# A two-helix minibinder against ribosomal protein uL11

The surface that this binder covers on large ribosomal subunit protein uL11 runs from an exposed strand edge, across a proline-containing linker, to a hydrophobic helical patch bordered by loops. The 63-residue binder lays two helices along it, and the loop between them pairs with the strand. All structures and outcomes described here are computational predictions, untested by experiment.

Target sequence: MAAKKVVKQIKLQVEAGKANPAPPVGPALGQAGLNIMEFCKQFNERSKNQMGLKLPVVITVYSDRSFTFVTKSPPAALLVMKALGLQGGSATPHTVKVGTIKRAQLEEIAKTKMEDLNANDMDAAVKIIAGTCRSMGVNVE

Starting binder sequence: PKPIEEMTLDELMEVTLAILYRMLPVYDRMMAAPEGLISDEDFDEYDRLHDLHDRYEDAFLSR

Predicted complex (target, then binder):
């Protein structure tokens, strides 16, 4: 029996929980001969706790027209930067603290990252994200 | 280049921030991609920076 071969990869950004057959999902998957509705069902189920984010997705298409996919959700640190309104381009490595994040903002990030964090409850998830804040020089509260 | 195991916490924080500031515009470009199709170049750079960030963050948090 020959192993499946990767035929192509499709790289999309898709809103968590909101995949549907409309562009960009439908045309991209339709051209590859994939089951559009099956992808939408699986993606929406896996991403339901991350609503509010657009997720980078890599869909791997195999020679038997089956597919797998992974989401490449942003690191929690990047979500912290966006919550604080920070912009790319340059950093000031001499800054003692980059900013201060409120507990409520941190909890929202923890909610969207819960599946990516091997955390059993919100308090555990918040502690993990607080550690991320320390690693990037962000003060909590 | 100093091995990651020999870096101080301040050094790890500085590198982590540098990676994040580089990743942010790549991520923003990906999320604004025309018709939602992400270029291989942006996706590969994002993935590379993401992996690199995770290594430095893990080193920081393991201390």
């Amino acid at each position: 029996m020959a192993a499946k071969k990767v035929v192509k990869q499709i790289k999309l950004q898709v809103e968590a929980g909101k995949a549907n057959p409309a562009p960009p999902v439908g045309p991209a998957l339709g051209q590859a001969g994939l089951n559009i509705m099956e992808f939408c069902k699986q993606f929406n189920e896996r991403s339901k706790n991350q609503m509010g984010l657009k997720l980078p997705v890599v869909i791997t298409v195999y020679s038997d027209r089956s597919f797998t996919f992974v989401t490449k959700s942003p690191p929690a640190a990047l979500l912290v930067m966006k919550a604080l309104g920070l912009q790319g381009g340059s950093a000031t490595p001499h800054t003692v603290k980059v900013g201060t994040i409120k507990r409520a903002q941190l909890e929202e990030i923890a909610k969207t990252k819960m599946e990516d964090l091997n955390a059993n409850d919100m308090d555990a998830a918040v502690k993990i994200i607080a550690g991320t804040c320390r690693s990037m020089g962000v003060n909590v509260e | 280049p100093k091995p990651i195991e020999e870096m101080t916490l301040d050094e790890l924080m500085e590198v982590t921030l540098a990676i994040l500031y580089r990743m942010l515009p790549v991520y923003d470009r990906m999320m604004a991609a025309p018709e939602g199709l992400i270029s291989d170049e942006d996706f590969d750079e994002y993935d590379r920076l993401h992996d690199l960030h995770d290594r430095y963050e893990d080193a920081f948090l393991s201390r």

Each variant is made from, and compared with, the best design so far.

## The first helix and the connecting loop

M23L/P25A changes binder Met23, which rests on target Pro75 and Leu78, and Pro25, which grazes target Gly88. Predicted affinity rises, and both mutations are carried forward. Leu23 keeps the methionine's partners, while Ala25 settles against Gly88. Removing a mid-helix proline plausibly steadies the helix, although the two effects are not separated.

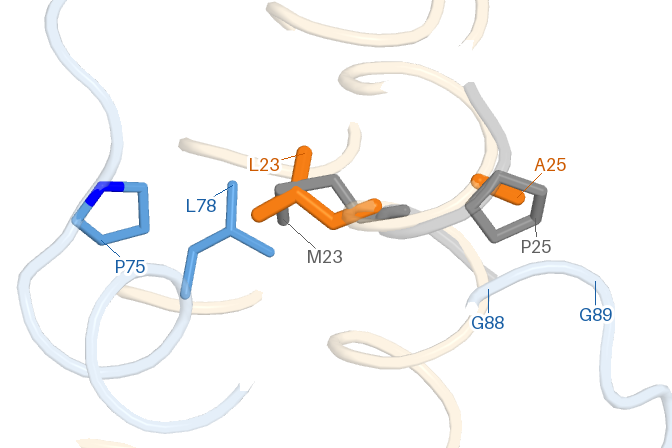
M23L/P25A beside target Pro75, Leu78 and Gly88, with old side chains gray, new ones orange and target residues blue. The close-ups each come from a single predicted structure, whose polar contacts are dashed; some don't hold up in repeat predictions, and the text doesn't count them.

In T16M/G36E, the original Thr16 touches target Met136, and Gly36 shares a backbone hydrogen bond with target Gln13. Computed binding goes down. Met16 moves to target Ser135, while Glu36 keeps the bond and reaches target Pro24. The loop may miss glycine's flexibility, but the contacts offer no clear explanation.

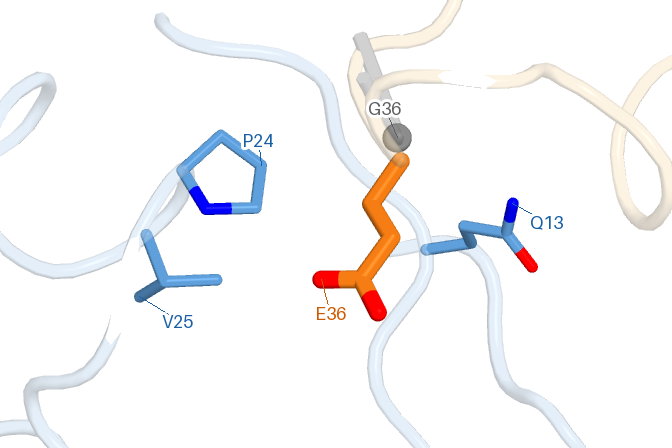
G36E with target Gln13, Pro24 and Val25.

L17Y/I38V replaces Leu17, lying against target Val98 and Met136, and Ile38, nestled among target Lys11, Leu12, Gln13 and Pro56. The pair is expected to hurt. Tyr17 hydrogen-bonds to the Met136 backbone, whereas Val38 preserves the strand pairing but no longer reaches Pro56, perhaps leaving that hollow underfilled.

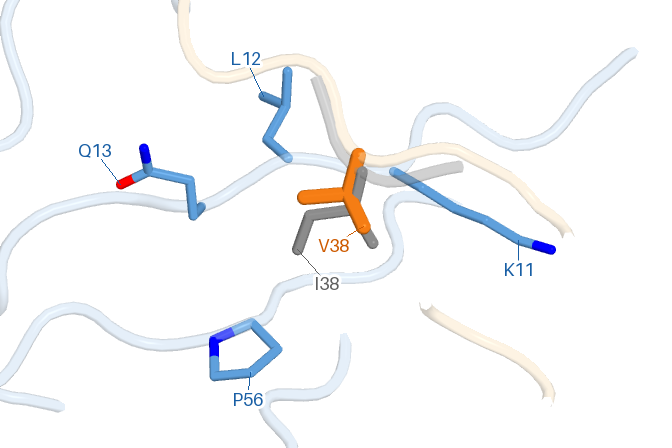
I38V among target Lys11, Leu12, Gln13 and Pro56.

A25S/D40N alters Ala25, next to target Gly88, and Asp40, which forms a salt bridge with target Lys11. Predicted affinity is essentially unchanged, and neither mutation is kept. Ser25 still meets Gly88 and Asn40 hydrogen-bonds to Lys11, suggesting that this charge is dispensable.

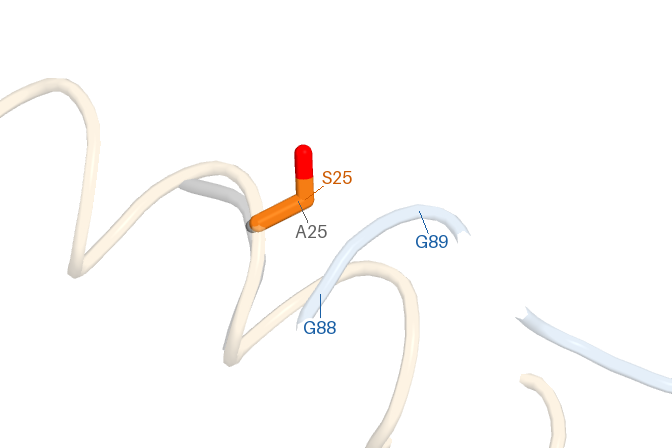
A25S beside target Gly88 and Gly89.

## The helical patch and the linker

L20F/D28N acts on Leu20, seated against target Ala77, Met81 and Met136, and on Asp28, the salt-bridge partner of target Lys82. Computed binding drops sharply. Phe20 exchanges Met136 for target Leu78, Asn28 finds no lasting partner, and binder Met13 loses its packing. An oversized ring and a missing charge pair could both contribute.

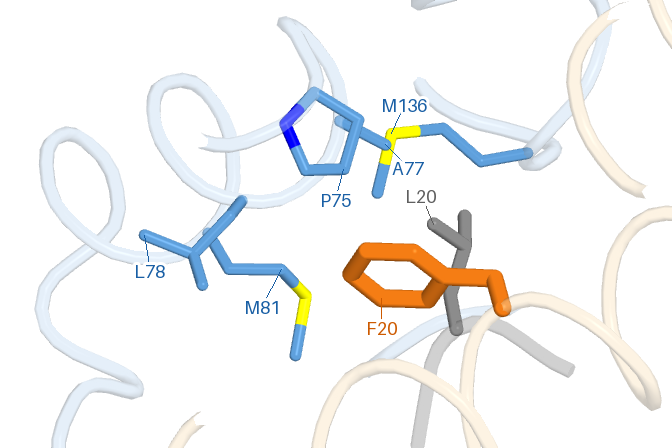
L20F with target Ala77, Leu78, Met81 and Met136.

Binder Tyr21 covers target Met81, Leu86 and Ser90, and Glu57 hydrogen-bonds to target Thr132. With Y21N/E57G, the design is much less likely to bind, by the model. The pose shifts, Asn21 has no stable contact, and Gly57 only brushes target Gly131. Each helix has probably lost an anchor, and glycine may also loosen the second.

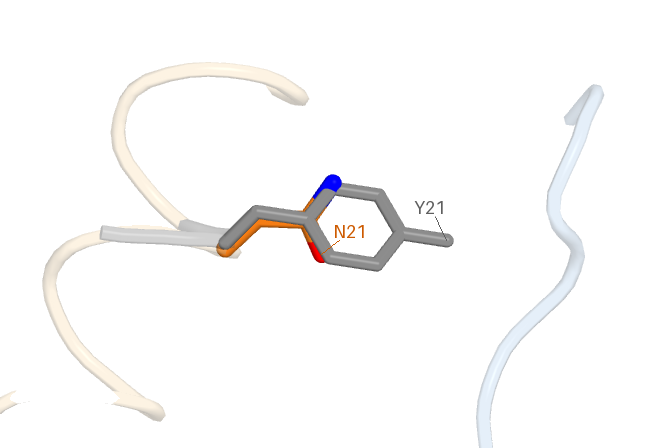
Y21N, with the old binder laid onto the new pose and no target residue close enough to draw.

M13S/E14M/Y21G removes the same tyrosine, along with Met13, on target Met136 and Gly137, and Glu14, on target His94. Predicted affinity falls. Ser13 bonds to the backbone of target Ser135, but Met14 and Gly21 scarcely reach the surface. A new polar contact seems a poor substitute for hydrophobic bulk.

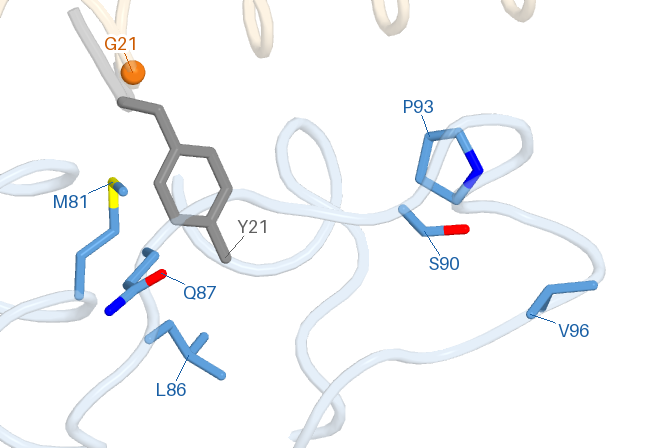
Y21G facing target Met81, Leu86, Gln87 and Ser90.

Y27R/L37Q/Y46F changes the middle of the interface. Tyr27 lies on target Pro74, Leu78 and Lys82, Leu37 on target Leu12, and Tyr46 on target Pro56 and Lys72, with both tyrosines hydrogen-bonding to the target backbone. The combination is expected to hurt badly. The binder can no longer be placed reliably, so new contacts cannot be read. Loss of the tyrosine hydrogen bonds is one possible cause.

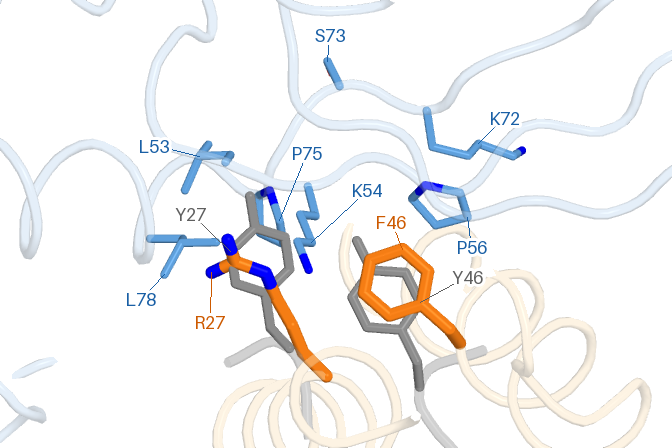
Y27R/Y46F with target Lys54, Pro56, Lys72, Ser73 and Leu78.

L24K/Y46R again replaces Tyr46, together with Leu24, which is surrounded by target Leu78, Met81, Lys82 and the loop from Leu86 to Gly88. Computed binding declines. Both new side chains make only glancing contacts, probably because positive charges are costly to bury, especially beside target lysines.

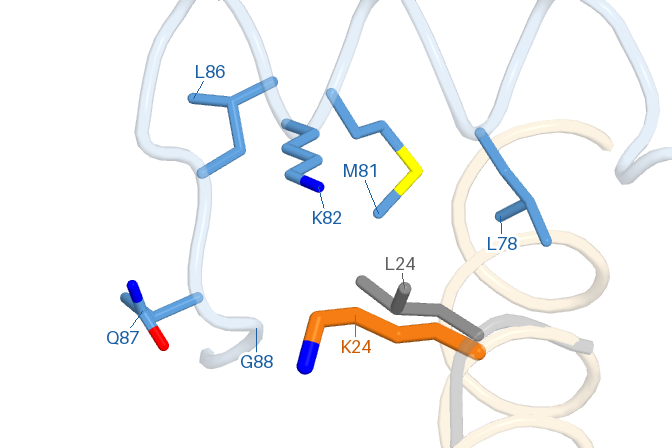
L24K among target Leu78, Met81, Lys82 and Leu86.

## Both helices against the target

In Y21L/F43Q/L61K, the outgoing residues are Tyr21 on the target's Met81 patch, Phe43 on target Lys11, Pro56 and Val58, and Leu61 on target Gly131. The model rates this variant less likely to bind. Leu21 retains Met81 but not target Leu86, Gln43 loses Pro56, and Lys61 adds a hydrogen bond to target Thr132. Reduced nonpolar coverage may outweigh that bond.

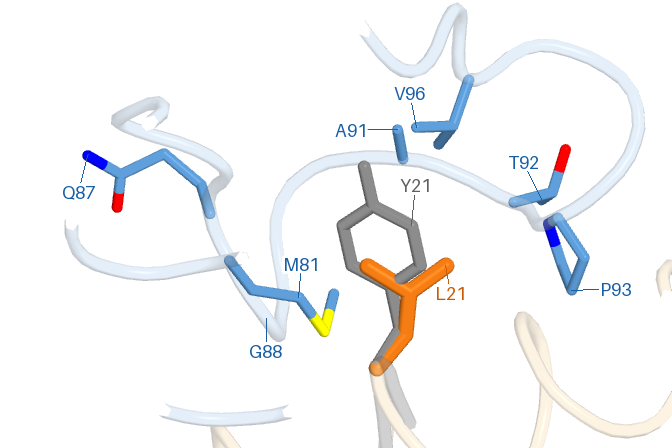
Y21L near target Met81, Pro93 and Val96.

E14L/L20V/D40E exchanges Glu14, beside target His94, Leu20, between target Ala77, Met81 and Met136, and Asp40, paired with target Lys11. Predicted affinity decreases. Leu14 finds target Val96, but Val20 falls short of Met136 and Glu40 loses the salt bridge. Valine, shorter and less suited to helices than leucine, is a plausible contributor.

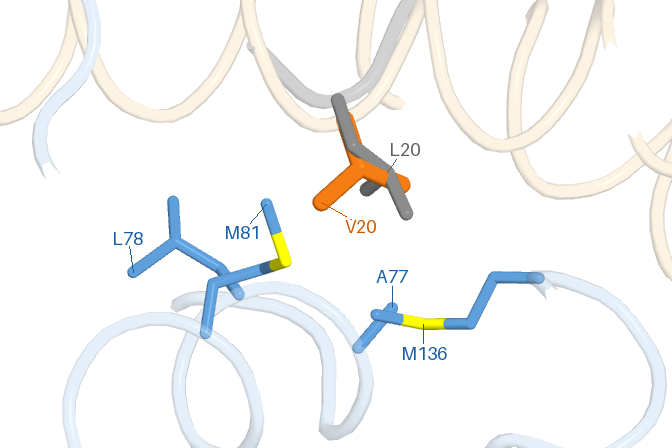
L20V with target Ala77, Leu78, Met81 and Met136.

D28R/L61F reverses the charge facing target Lys82 and enlarges the leucine on target Gly131. Computed binding falls steeply. Phe61 keeps the leucine's contact, whereas Arg28 merely skims the target, and binder Met13 and Leu20 lose packing. As with D28N, the broken salt bridge is a likely cause, though neither mutation is tested alone.

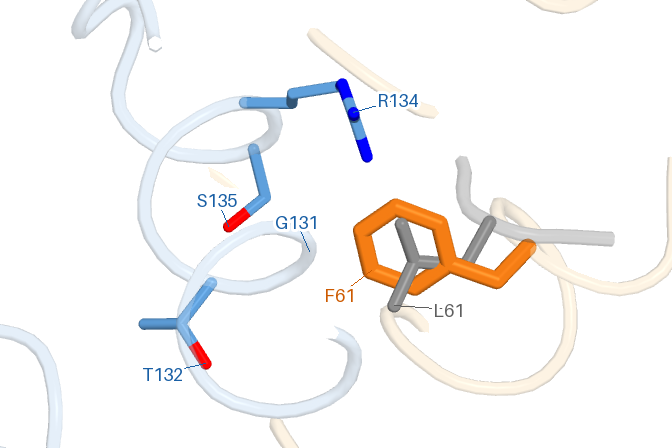
L61F beside target Gly131, Thr132, Arg134 and Ser135.

M13Q/H50E replaces Met13, on target Met136 and Gly137, and His50, which touches target Lys72 and Pro75 and bonds to the Ser73 backbone. The design becomes far less likely to bind, by the model. Gln13 trades its packing for a backbone hydrogen bond to target Ser135. Glu50 pairs with Lys72 but also approaches target Asp116, so repulsion may compound the hydrophobic loss.

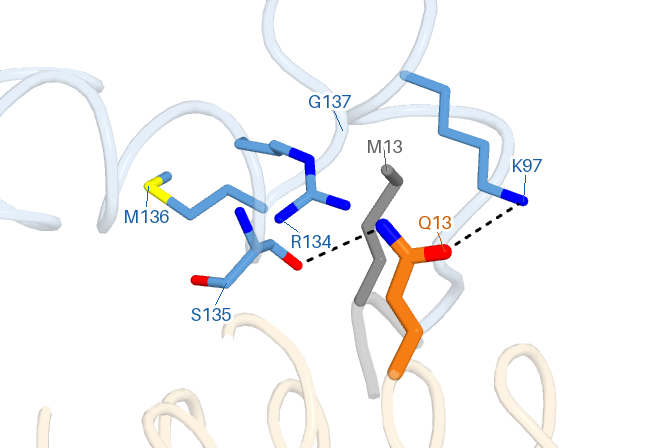
M13Q near target Ser135, Met136 and Gly137.

Y21W/F43M revisits Tyr21, over target Met81, Leu86 and Ser90, and Phe43, over target Lys11, Pro56 and Val58. Computed binding goes up, making this the best design so far. Trp21 holds Met81 and Leu86 while adding packing and a backbone hydrogen bond at target Pro93, and Met43 keeps the phenylalanine's partners. The larger ring may bridge the target's helix and loop better, although Met43 could share the credit.

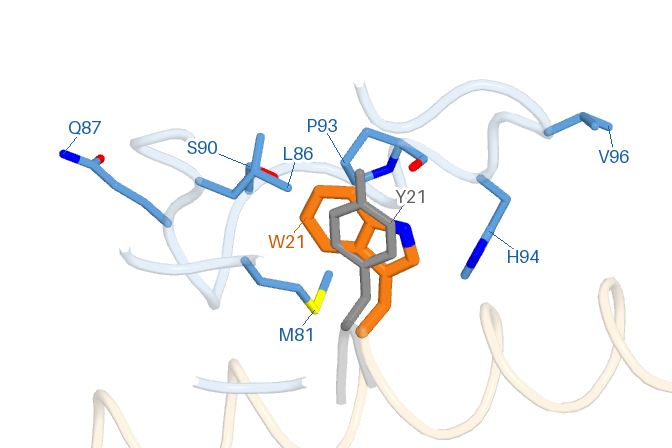
Y21W with target Met81, Leu86 and Pro93.

## The rim of the interface

P1G/T16I/L37Y involves Pro1, which has no steady partner, Thr16, now only grazing target Ser135 and Met136, and Leu37, on target Leu12. The set is expected to help, and all three mutations are kept. Gly1 remains free, Ile16 rests against Ser135 and Met136, and Tyr37 spans target Leu12 and Ala28. Extended packing at these two sites probably accounts for the gain.

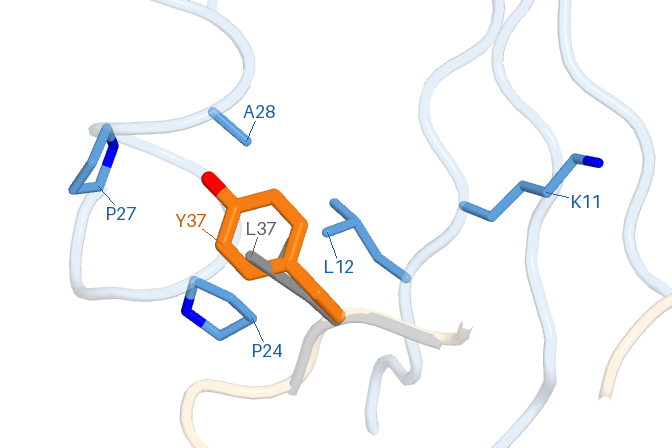
L37Y beside target Leu12, Pro27 and Ala28.

D40E/H50K changes Asp40, still paired with target Lys11, and His50, now touching only target Pro75. Predicted affinity holds level, and the variant is not adopted. Glu40 contacts Lys11 without a salt bridge, while Lys50 keeps Pro75 and bonds to the target's Ser73 backbone. These changes may be minor or may cancel.

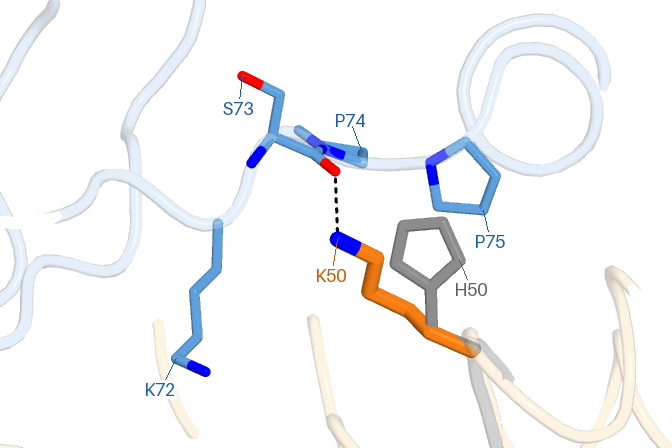
H50K along target Lys72, Ser73, Pro74 and Pro75.

A32V/E35R alters Ala32, which makes no lasting contact, and Glu35, which brushes target Pro24. Computed binding goes down. Neither new residue engages the target any further, and the contacts leave the result unexplained.

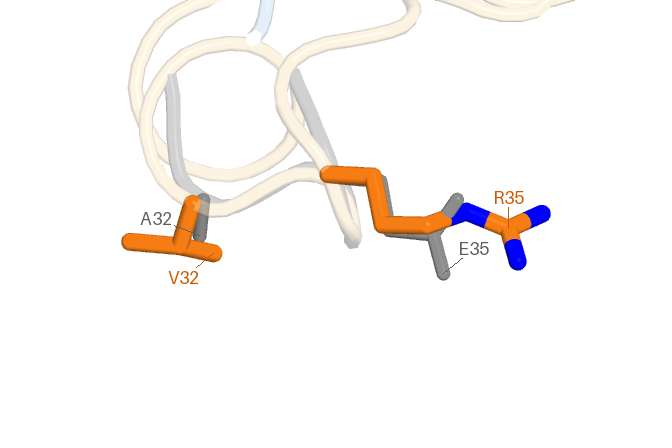
A32V/E35R, with no target residue near enough to draw.

D40Y/D54S removes two acids, Asp40 at target Lys11 and Asp54 at the fringe of target Pro75. The model sees little difference in binding, and the mutations are left behind. Tyr40 hardly touches Lys11 and Ser54 has no regular partner, again suggesting that this salt bridge matters little.

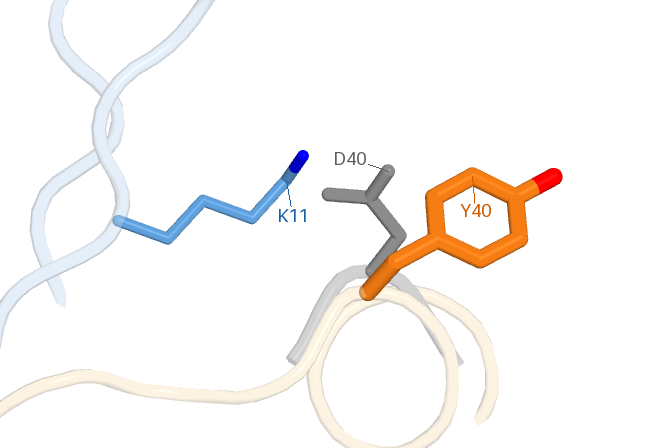
D40Y beside target Lys11.

## The interface as a whole

The best design overall carries P1G/T16I/Y21W/M23L/P25A/L37Y/F43M. Its predicted binding is far better than that of the starting design, and its interface is modelled with confidence.

Final binder sequence: GKPIEEMTLDELMEVILAILWRLLAVYDRMMAAPEGYISDEDMDEYDRLHDLHDRYEDAFLSR

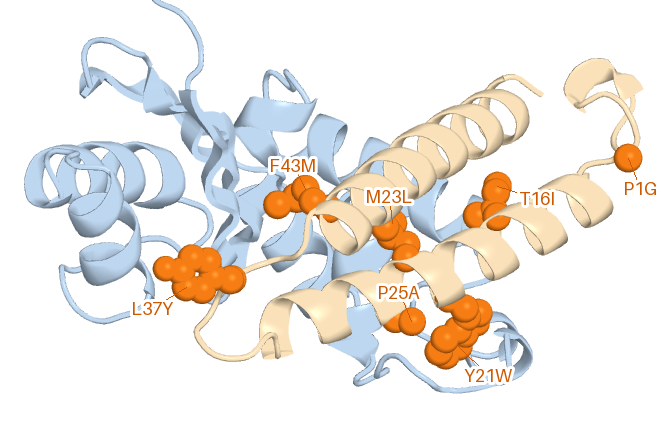
The final complex, with the target pale blue, the binder pale orange and side chains that differ from the start as orange spheres.

Because mutations always come in groups, preferences at single positions are inferences. On the binder's first helix, the predictions favor a continuous hydrophobic face: Met13, Ile16 and Leu17 around target Met136, leucines at 20 and 24 against target Met81, and a large aromatic at 21, where tryptophan finally lies against target Met81, Leu86, Thr92 and Val96. They also favor Leu23 with Ala25 in place of proline, and an acid at 28 facing target Lys82.

Across the target's strands and linker, the predictions favor backbone pairing through binder Gly36 and Ile38, tyrosines at 27, 37 and 46, and a nonpolar side chain such as methionine at 43. Binder position 40 appears permissive, and 50 accepts histidine or lysine. The changes to avoid, by the model, are polar residues at 13, larger or smaller replacements for Leu20, smaller side chains at 21, positive charges at 24, 27, 28 or 46, and an acid at 50.